Researcher: The target is a bacterial metal-binding protein: MARKSGAFWMKIIDPENIVTSRWVRIKCQYGCGRYGRCLTCPPYSPTPEYTEKMMKEYLSALIMIYDIQSSEKERPLRKRFRKDVAKIEREMFLDGYYKAFGMACGPCNLCRECTLSYPCKYEDFARPSMEACGIDVYQTLSNVGYQLKVVRDYEDGCKFCSMILIE

The starting design is a 64-residue minibinder: MKKLTEKEREELLRFLSKVFAKFDKEGRGFTLRDLIDAIAEFYREMGLDEQLKEFEKRAEKAEQ

Folding the sequences together gives this model.
């Protein structure tokens, strides 16, 4: 049965299954045009090593995968999804998950151009992407048992992937 | 402003995992509205009336 676009695929996972790697960060530096241009991107975002240690402080995480419809424009959709991630993080915090922290998809697009100044103008919504934190999303999705089609769709740019560290 | 107890937080995550698994089995996507409805149902089933009331206020405000 074909799945409807615009919906989340959500799963609660053990952070033990999240894969970090230095190659993810190096590809930002030499393969992505946003390195050094957003506070949510390298070099300002956590290193893979920092992220690996941070994962050990959590017992659960929420993975969210969003389908991109062919009729949807990527930039507005990513902006909305980023805000949704931040809202879910806030709800978890209000319920007592005091360490809740969201990671978005793709470079920050809340400003036209990042001022690279603290505090961030949109600190309630600005979150690094999983890749900006050094997470190998492809391998992580494979580890937690997503169907091969879902993992391939992510690699093909048909889906966004975000995560919230819960507790 | 009342937070969930540690036991209630554990139960919420178990409840959500079951809901997510059900949607996955049915081959149906899971919207933000579905998540909001699932959390509200959890509060209702657990008798968490104040949390439900506060949650619904925030959900209504966010839609504006």
């Amino acid at each position: 049965m074909a799945r409807k676009s615009g919906a989340f695929w959500m799963k609660i996972i053990d952070p033990e299954n999240i894969v970090t790697s230095r190659w993810v960060r190096i590809k930002c530096q030499y393969g992505c045009g946003r390195y050094g241009r957003c506070l949510t991107c390298p070099p300002y975002s956590p290193t893979p090593e920092y992220t690996e240690k941070m994962m050990k402080e959590y017992l659960s995480a929420l993975i969210m995968i969003y389908d991109i419809q062919s009729s949807e424009k990527e930039r507005p959709l990513r902006k909305r999804f980023r805000k949704d991630v931040a809202k879910i993080e806030r709800e978890m915090f209000l319920d007592g998950y005091y360490k809740a922290f969201g990671m978005a998809c793709g470079p920050c697009n809340l400003c036209r151009e990042c001022t690279l100044s603290y505090p961030c103008k949109y600190e309630d919504f600005a979150r690094p992407s999983m890749e900006a934190c050094g997470i190998d999303v492809y391998q992580t999705l494979s580890n937690v048992g997503y169907q091969l089609k879902v993992v391939r769709d992510y690699e093909d740019g048909c889906k966004f992937c975000s995560m919230i560290l819960i507790e | 402003m009342k937070k969930l107890t540690e036991k209630e937080r554990e139960e919420l995550l178990r409840f959500l995992s079951k809901v997510f698994a059900k949607f996955d089995k049915e081959g149906r996507g899971f919207t933000l509205r579905d998540l909001i409805d699932a959390i509200a149902e959890f509060y209702r089933e657990m008798g968490l009336d104040e949390q439900l009331k506060e949650f619904e206020k925030r959900a209504e405000k966010a839609e504006q």

Where do they meet?

Modeller: The binder's three helices and its loops cover target strand residues, including M10 and I12, a helix carrying I88, E91 and D95, and the loop at G96 and Y97. All structures and outcomes here are computed predictions, untested by experiment. Each variant is compared with the template, the best design so far.

Researcher: Binder F20, in helix 1, rests against target M10, I12 and L62. Is F20Q bad news for binding?

Modeller: Yes, predicted binding suffers badly. Q20 hydrogen-bonds to the target's M10 backbone and touches M10 and K11, but leaves I12 and L62. A polar amide probably suits this greasy patch poorly.

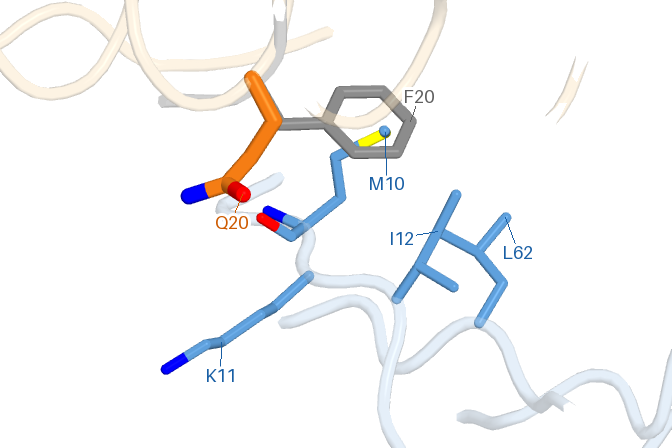
F20Q beside target M10, K11, I12 and L62, with the old side chain gray, the new one orange and target residues blue. Here and below, any dashes link polar atoms that lie close in one sampled model; some don't hold up in repeat predictions, and the text doesn't count them.

Researcher: Binder L13 touches target I12, Y97, I166 and E167, while binder F30 touches target M10 and pairs backbones with F8. Does L13A/F30L bind more poorly, as my colleague thinks?

Modeller: Yes, far more poorly in the prediction, and no reliable pose emerges. Alanine may leave a hydrophobic gap, though the two changes cannot be separated.

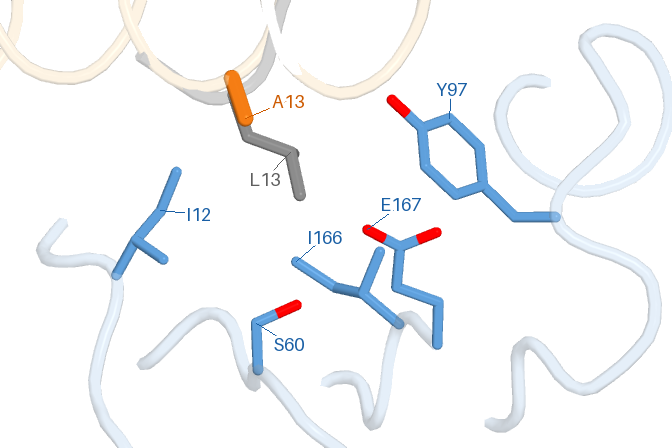
L13A laid onto the template's pose, near target I12, Y97, I166 and E167.

Researcher: In the binder's loop, R28 has no stable contact and G29 grazes target A7 and F8. Is R28Y/G29F an upgrade?

Modeller: No, a predicted downgrade. F29 reaches target Y66, L77, R80 and F81, while Y28 only brushes the surface. The binder shifts, and its K3 and D24 lose their contacts, so accommodating the rings may cost more than it returns.

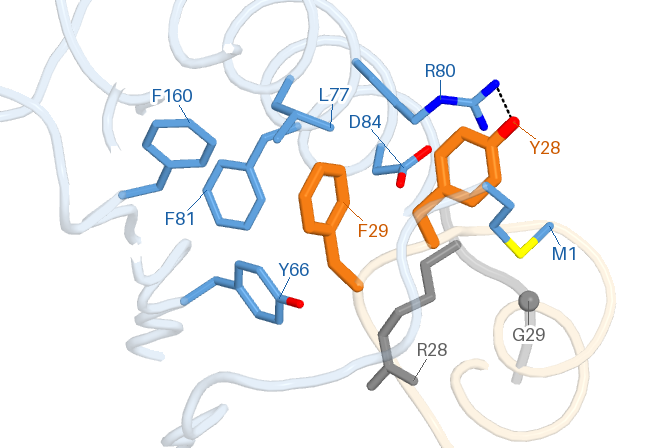
R28Y/G29F near target Y66, L77, R80 and F81, with the old binder laid onto the new pose.

Researcher: Binder L4 lies against target D95, and their backbones share a hydrogen bond. True or false: L4V changes binding very little.

Modeller: False; modelled binding deteriorates. V4 hardly reaches D95, and the backbone bond and binder K3's contacts disappear despite gains elsewhere. Valine's branching close to the backbone may disturb this loop.

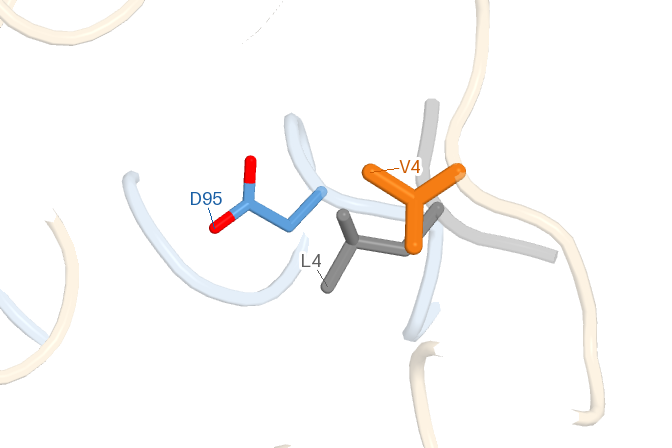
L4V beside target D95.

Researcher: Is L4Y, replacing that same leucine at target D95, bad news?

Modeller: Yes, predicted binding suffers. The binder adopts a different pose, with Y4 touching target L59 and hydrogen-bonding to S60 and E167. The ring may be too bulky for leucine's place.

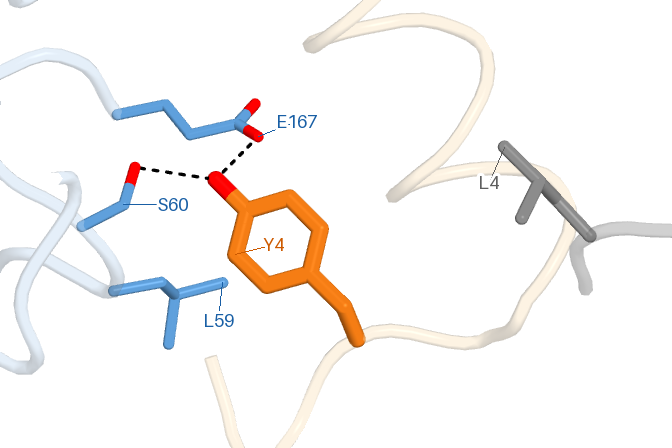
L4Y near target L59, S60 and E167, with the old binder laid onto the new pose.

Researcher: Binder F30 meets target F8 and M10, while I36, in binder helix 2, has no lasting contact. My colleague expects F30M/I36F to bind more poorly. Does it?

Modeller: No, it is predicted to bind more strongly and becomes the template. M30 keeps both contacts, and F36 settles against target E91. A flexible methionine and a longer-reaching ring could each improve the fit.

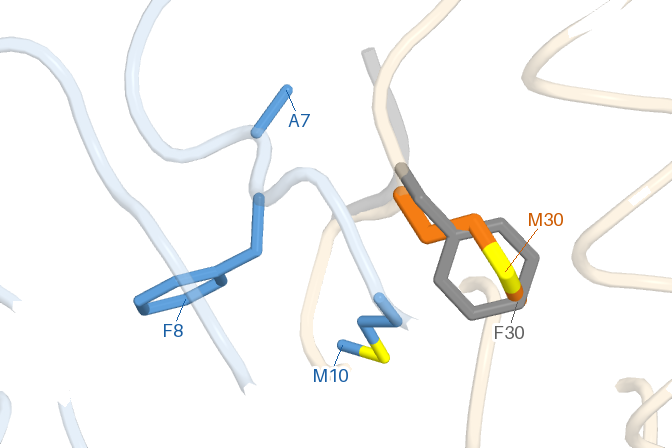
F30M beside target A7, F8 and M10.

Researcher: Binder L13 sits among target I12, Y97, I166 and E167. Binder R58 forms a salt bridge with target E91 and touches L94. Is L13W/R58N an upgrade?

Modeller: No, a large predicted downgrade. W13 keeps leucine's partners and hydrogen-bonds to target E167, but N58 loses the salt bridge and binder L4 leaves target D95. Both crowding and the lost charge pair may contribute.

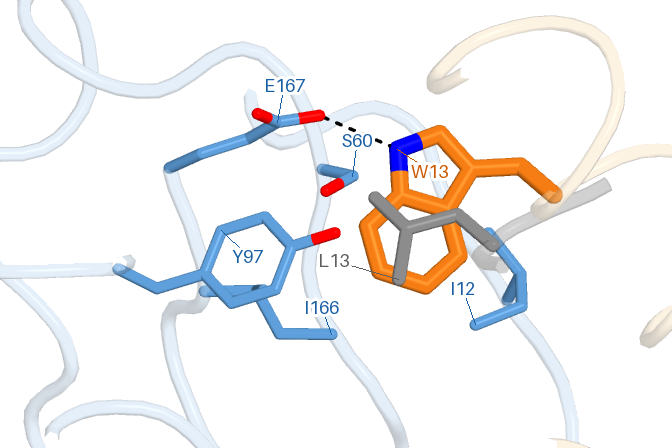
L13W among target I12, S60, Y97, I166 and E167.

Researcher: Binder F20 now covers target M10, K11, I12 and L62, and binder Y43 hydrogen-bonds to target D95. True or false: F20I/Y43K makes little difference.

Modeller: False; computed binding improves, and this becomes the template. I20 retains target M10 and I12, while K43 forms a salt bridge with target D95. The charge pair plausibly helps while isoleucine keeps the patch covered, but neither change appears alone.

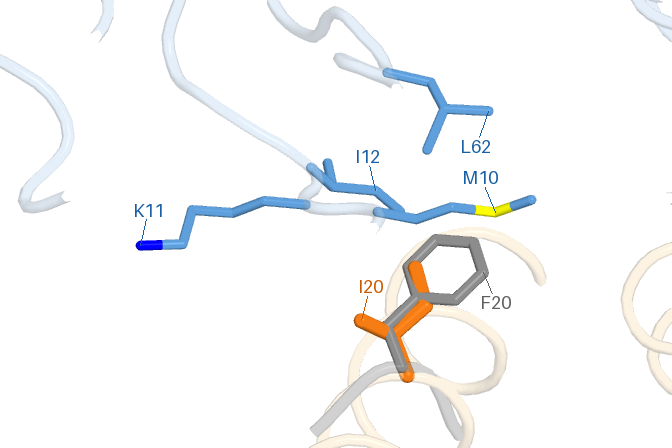
F20I beside target M10, K11, I12 and L62.

Researcher: Binder K25 and R28 have no consistent target partners. Is K25A/R28K bad news?

Modeller: No, the prediction is neutral, so the template stays. A25 makes no stable contact and K28 only skims target W9, suggesting that neither contributes much.

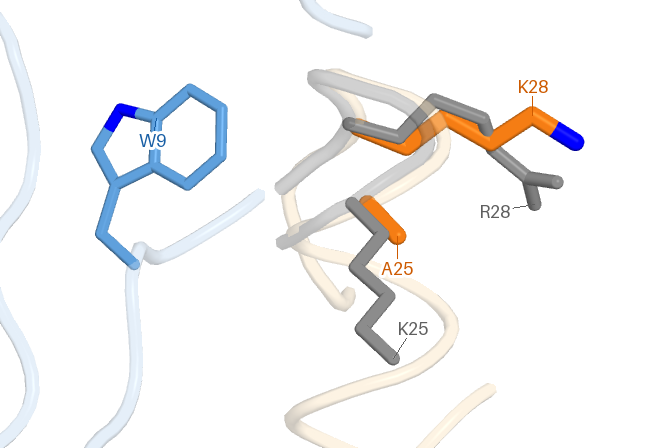
K25A/R28K with target W9.

Researcher: Binder M30 touches target M10 and bonds to the F8 backbone. Is my colleague correct that reverting it, M30F, weakens binding?

Modeller: Yes, according to the prediction. F30 still touches target M10, but its backbone bond moves to target A7, and binder T31 and L35 lose packing. This isolates a benefit of methionine, whose flexibility probably lets the loop seat better.

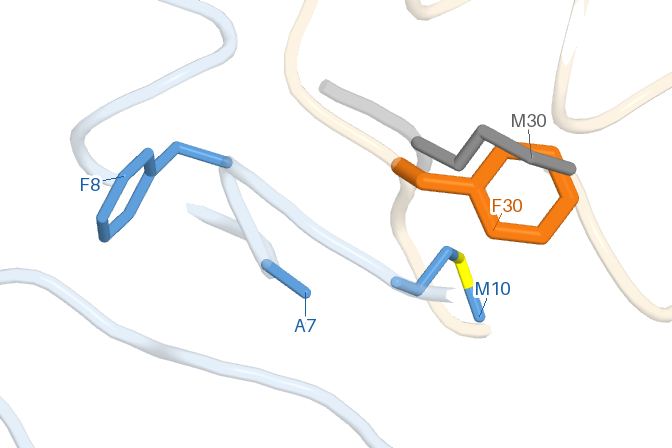
M30F beside target A7, F8 and M10.

Researcher: Binder L12 leans on target Y97, and binder I20 on target M10 and I12. Is L12Q/I20F an upgrade?

Modeller: No, more of a predicted sidegrade, and it is not kept. Q12 hydrogen-bonds to target D95 and Y97, and F20 regains target K11 and L62. Either hydrophobic residue may serve at position 20, unless the changes offset each other.

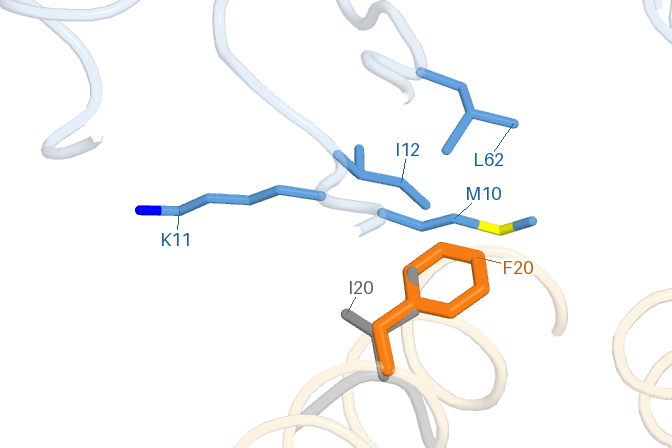
I20F beside target M10, K11, I12 and L62.

Researcher: Binder K18, in helix 1, has no stable target contact. True or false: K18R changes binding very little.

Modeller: True, as modelled, and the template stands. Arginine keeps the charge and likewise finds no partner.

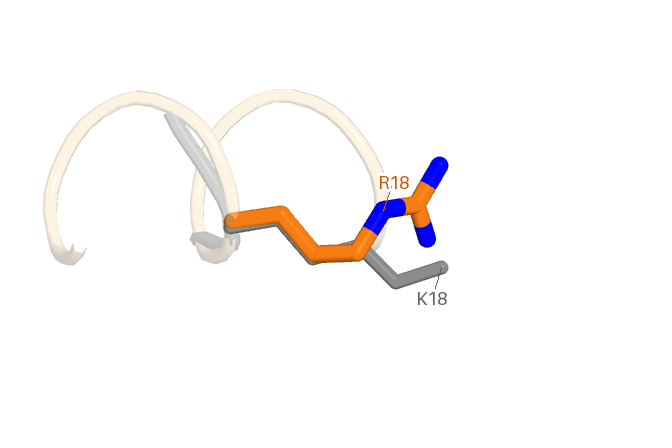
K18R, with no target residue close enough to draw.

Researcher: Binder E63, near the end of helix 3, also lacks a regular partner. Is E63L bad news?

Modeller: No, good news: predicted binding rises, and this becomes the template. L63 makes no lasting contact either, so the contacts do not explain the gain.

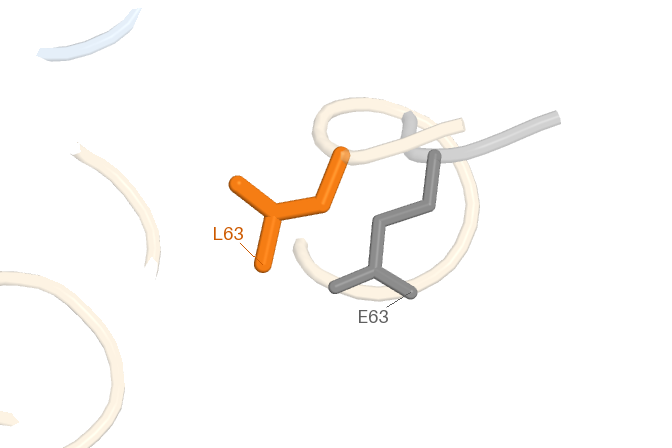
E63L, with no target residue close enough to draw.

Researcher: Binder L12 rests on target Y97, and binder R28 now grazes target W9. Does L12R/R28E bind more poorly, as my colleague suspects?

Modeller: Yes, predicted binding falls sharply, with no dependable pose. Putting a charge at a packing position or reversing one in the loop could be responsible.

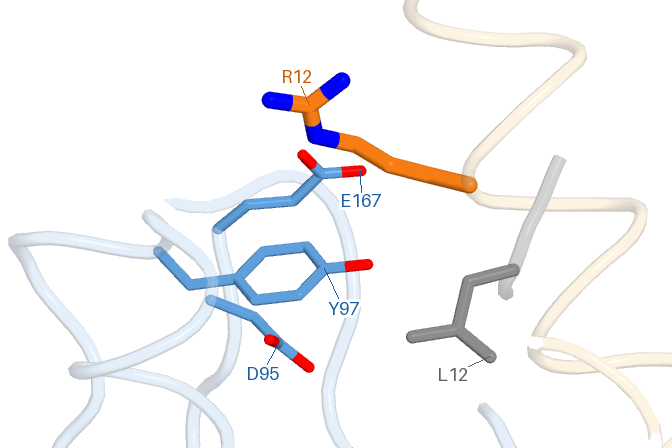
L12R laid onto the template's pose, near target D95, Y97 and E167.

Researcher: Binder L13 contacts target Y97, I166 and E167, and binder K43 pairs with target D95. Is L13V/K43A an upgrade?

Modeller: No, a steep predicted downgrade. Neither new residue holds a contact, and the pose shifts. Both side chains seem too short, sacrificing packing and a salt bridge together.

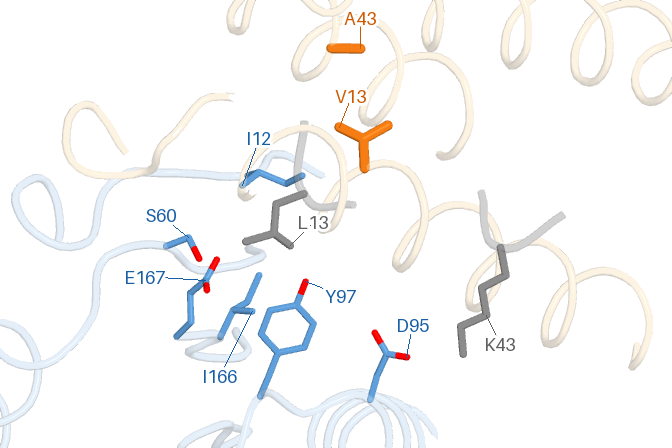
L13V/K43A near target I12, D95, Y97, I166 and E167.

Researcher: Binder I39 brushes target M92 and D95, while binder R58 pairs with target E91 and touches L94. True or false: I39Y/R58F matters little.

Modeller: False; computed binding deteriorates. Both rings lie against target E91, and F58 also reaches target K87, but the salt bridge goes and binder F36 moves off E91. That carboxylate probably prefers a positive partner to more rings.

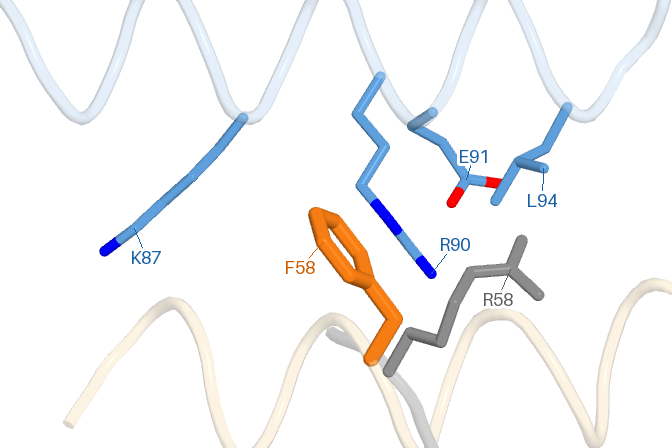
R58F beside target K87, R90, E91 and L94.

Researcher: Binder K3 lies along target D95 and G96. Is K3Y bad news?

Modeller: No, predicted binding is comparable, and the template stays. Y3 keeps those contacts and adds target L94, suggesting that this position does not need a charge.

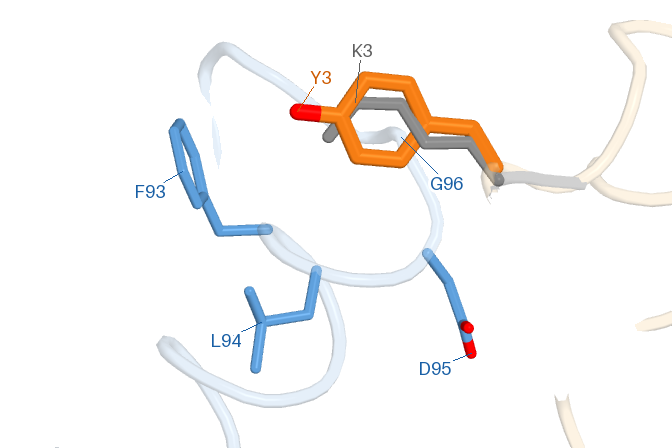
K3Y beside target F93, L94, D95 and G96.

Researcher: Which design is best overall?

Modeller: The one carrying F20I/F30M/I36F/Y43K/E63L, predicted to bind far better than the start: MKKLTEKEREELLRFLSKVIAKFDKEGRGMTLRDLFDAIAEFKREMGLDEQLKEFEKRAEKALQ

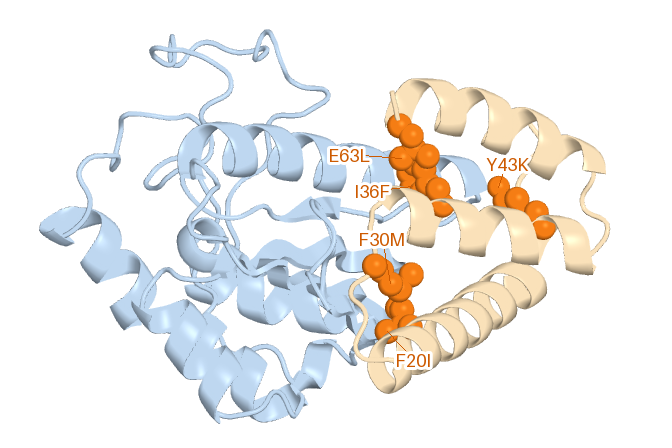
The final complex, with the target pale blue, the binder pale orange and side chains that differ from the start as orange spheres.

Researcher: What does this target want from a binder?

Modeller: The predictions favor well-fitted hydrophobic side chains over the target's strands. That means isoleucine or phenylalanine at binder position 20 against target M10 and I12, methionine at 30 with its backbone bonded to target F8, and leucine at 13 against target Y97 and I166.

Along the target's helix, they favor binder L4, with its backbone bond to target D95, and binder F36 against target K87 and E91. Positive side chains at binder 43 and 58 pair with target D95 and E91, respectively. The evidence for 13, 36, 43 and 58 comes only from combined changes, and the benefit of binder L63 is unexplained.

They disfavor glutamine at binder 20, valine or tyrosine at 4, and phenylalanine at 30. Variants that resize L13, remove either salt bridge, put rings at 28 and 29, or combine R12 with E28 also fare worse. New contacts seem to be a poor trade when they displace the binder's existing anchors.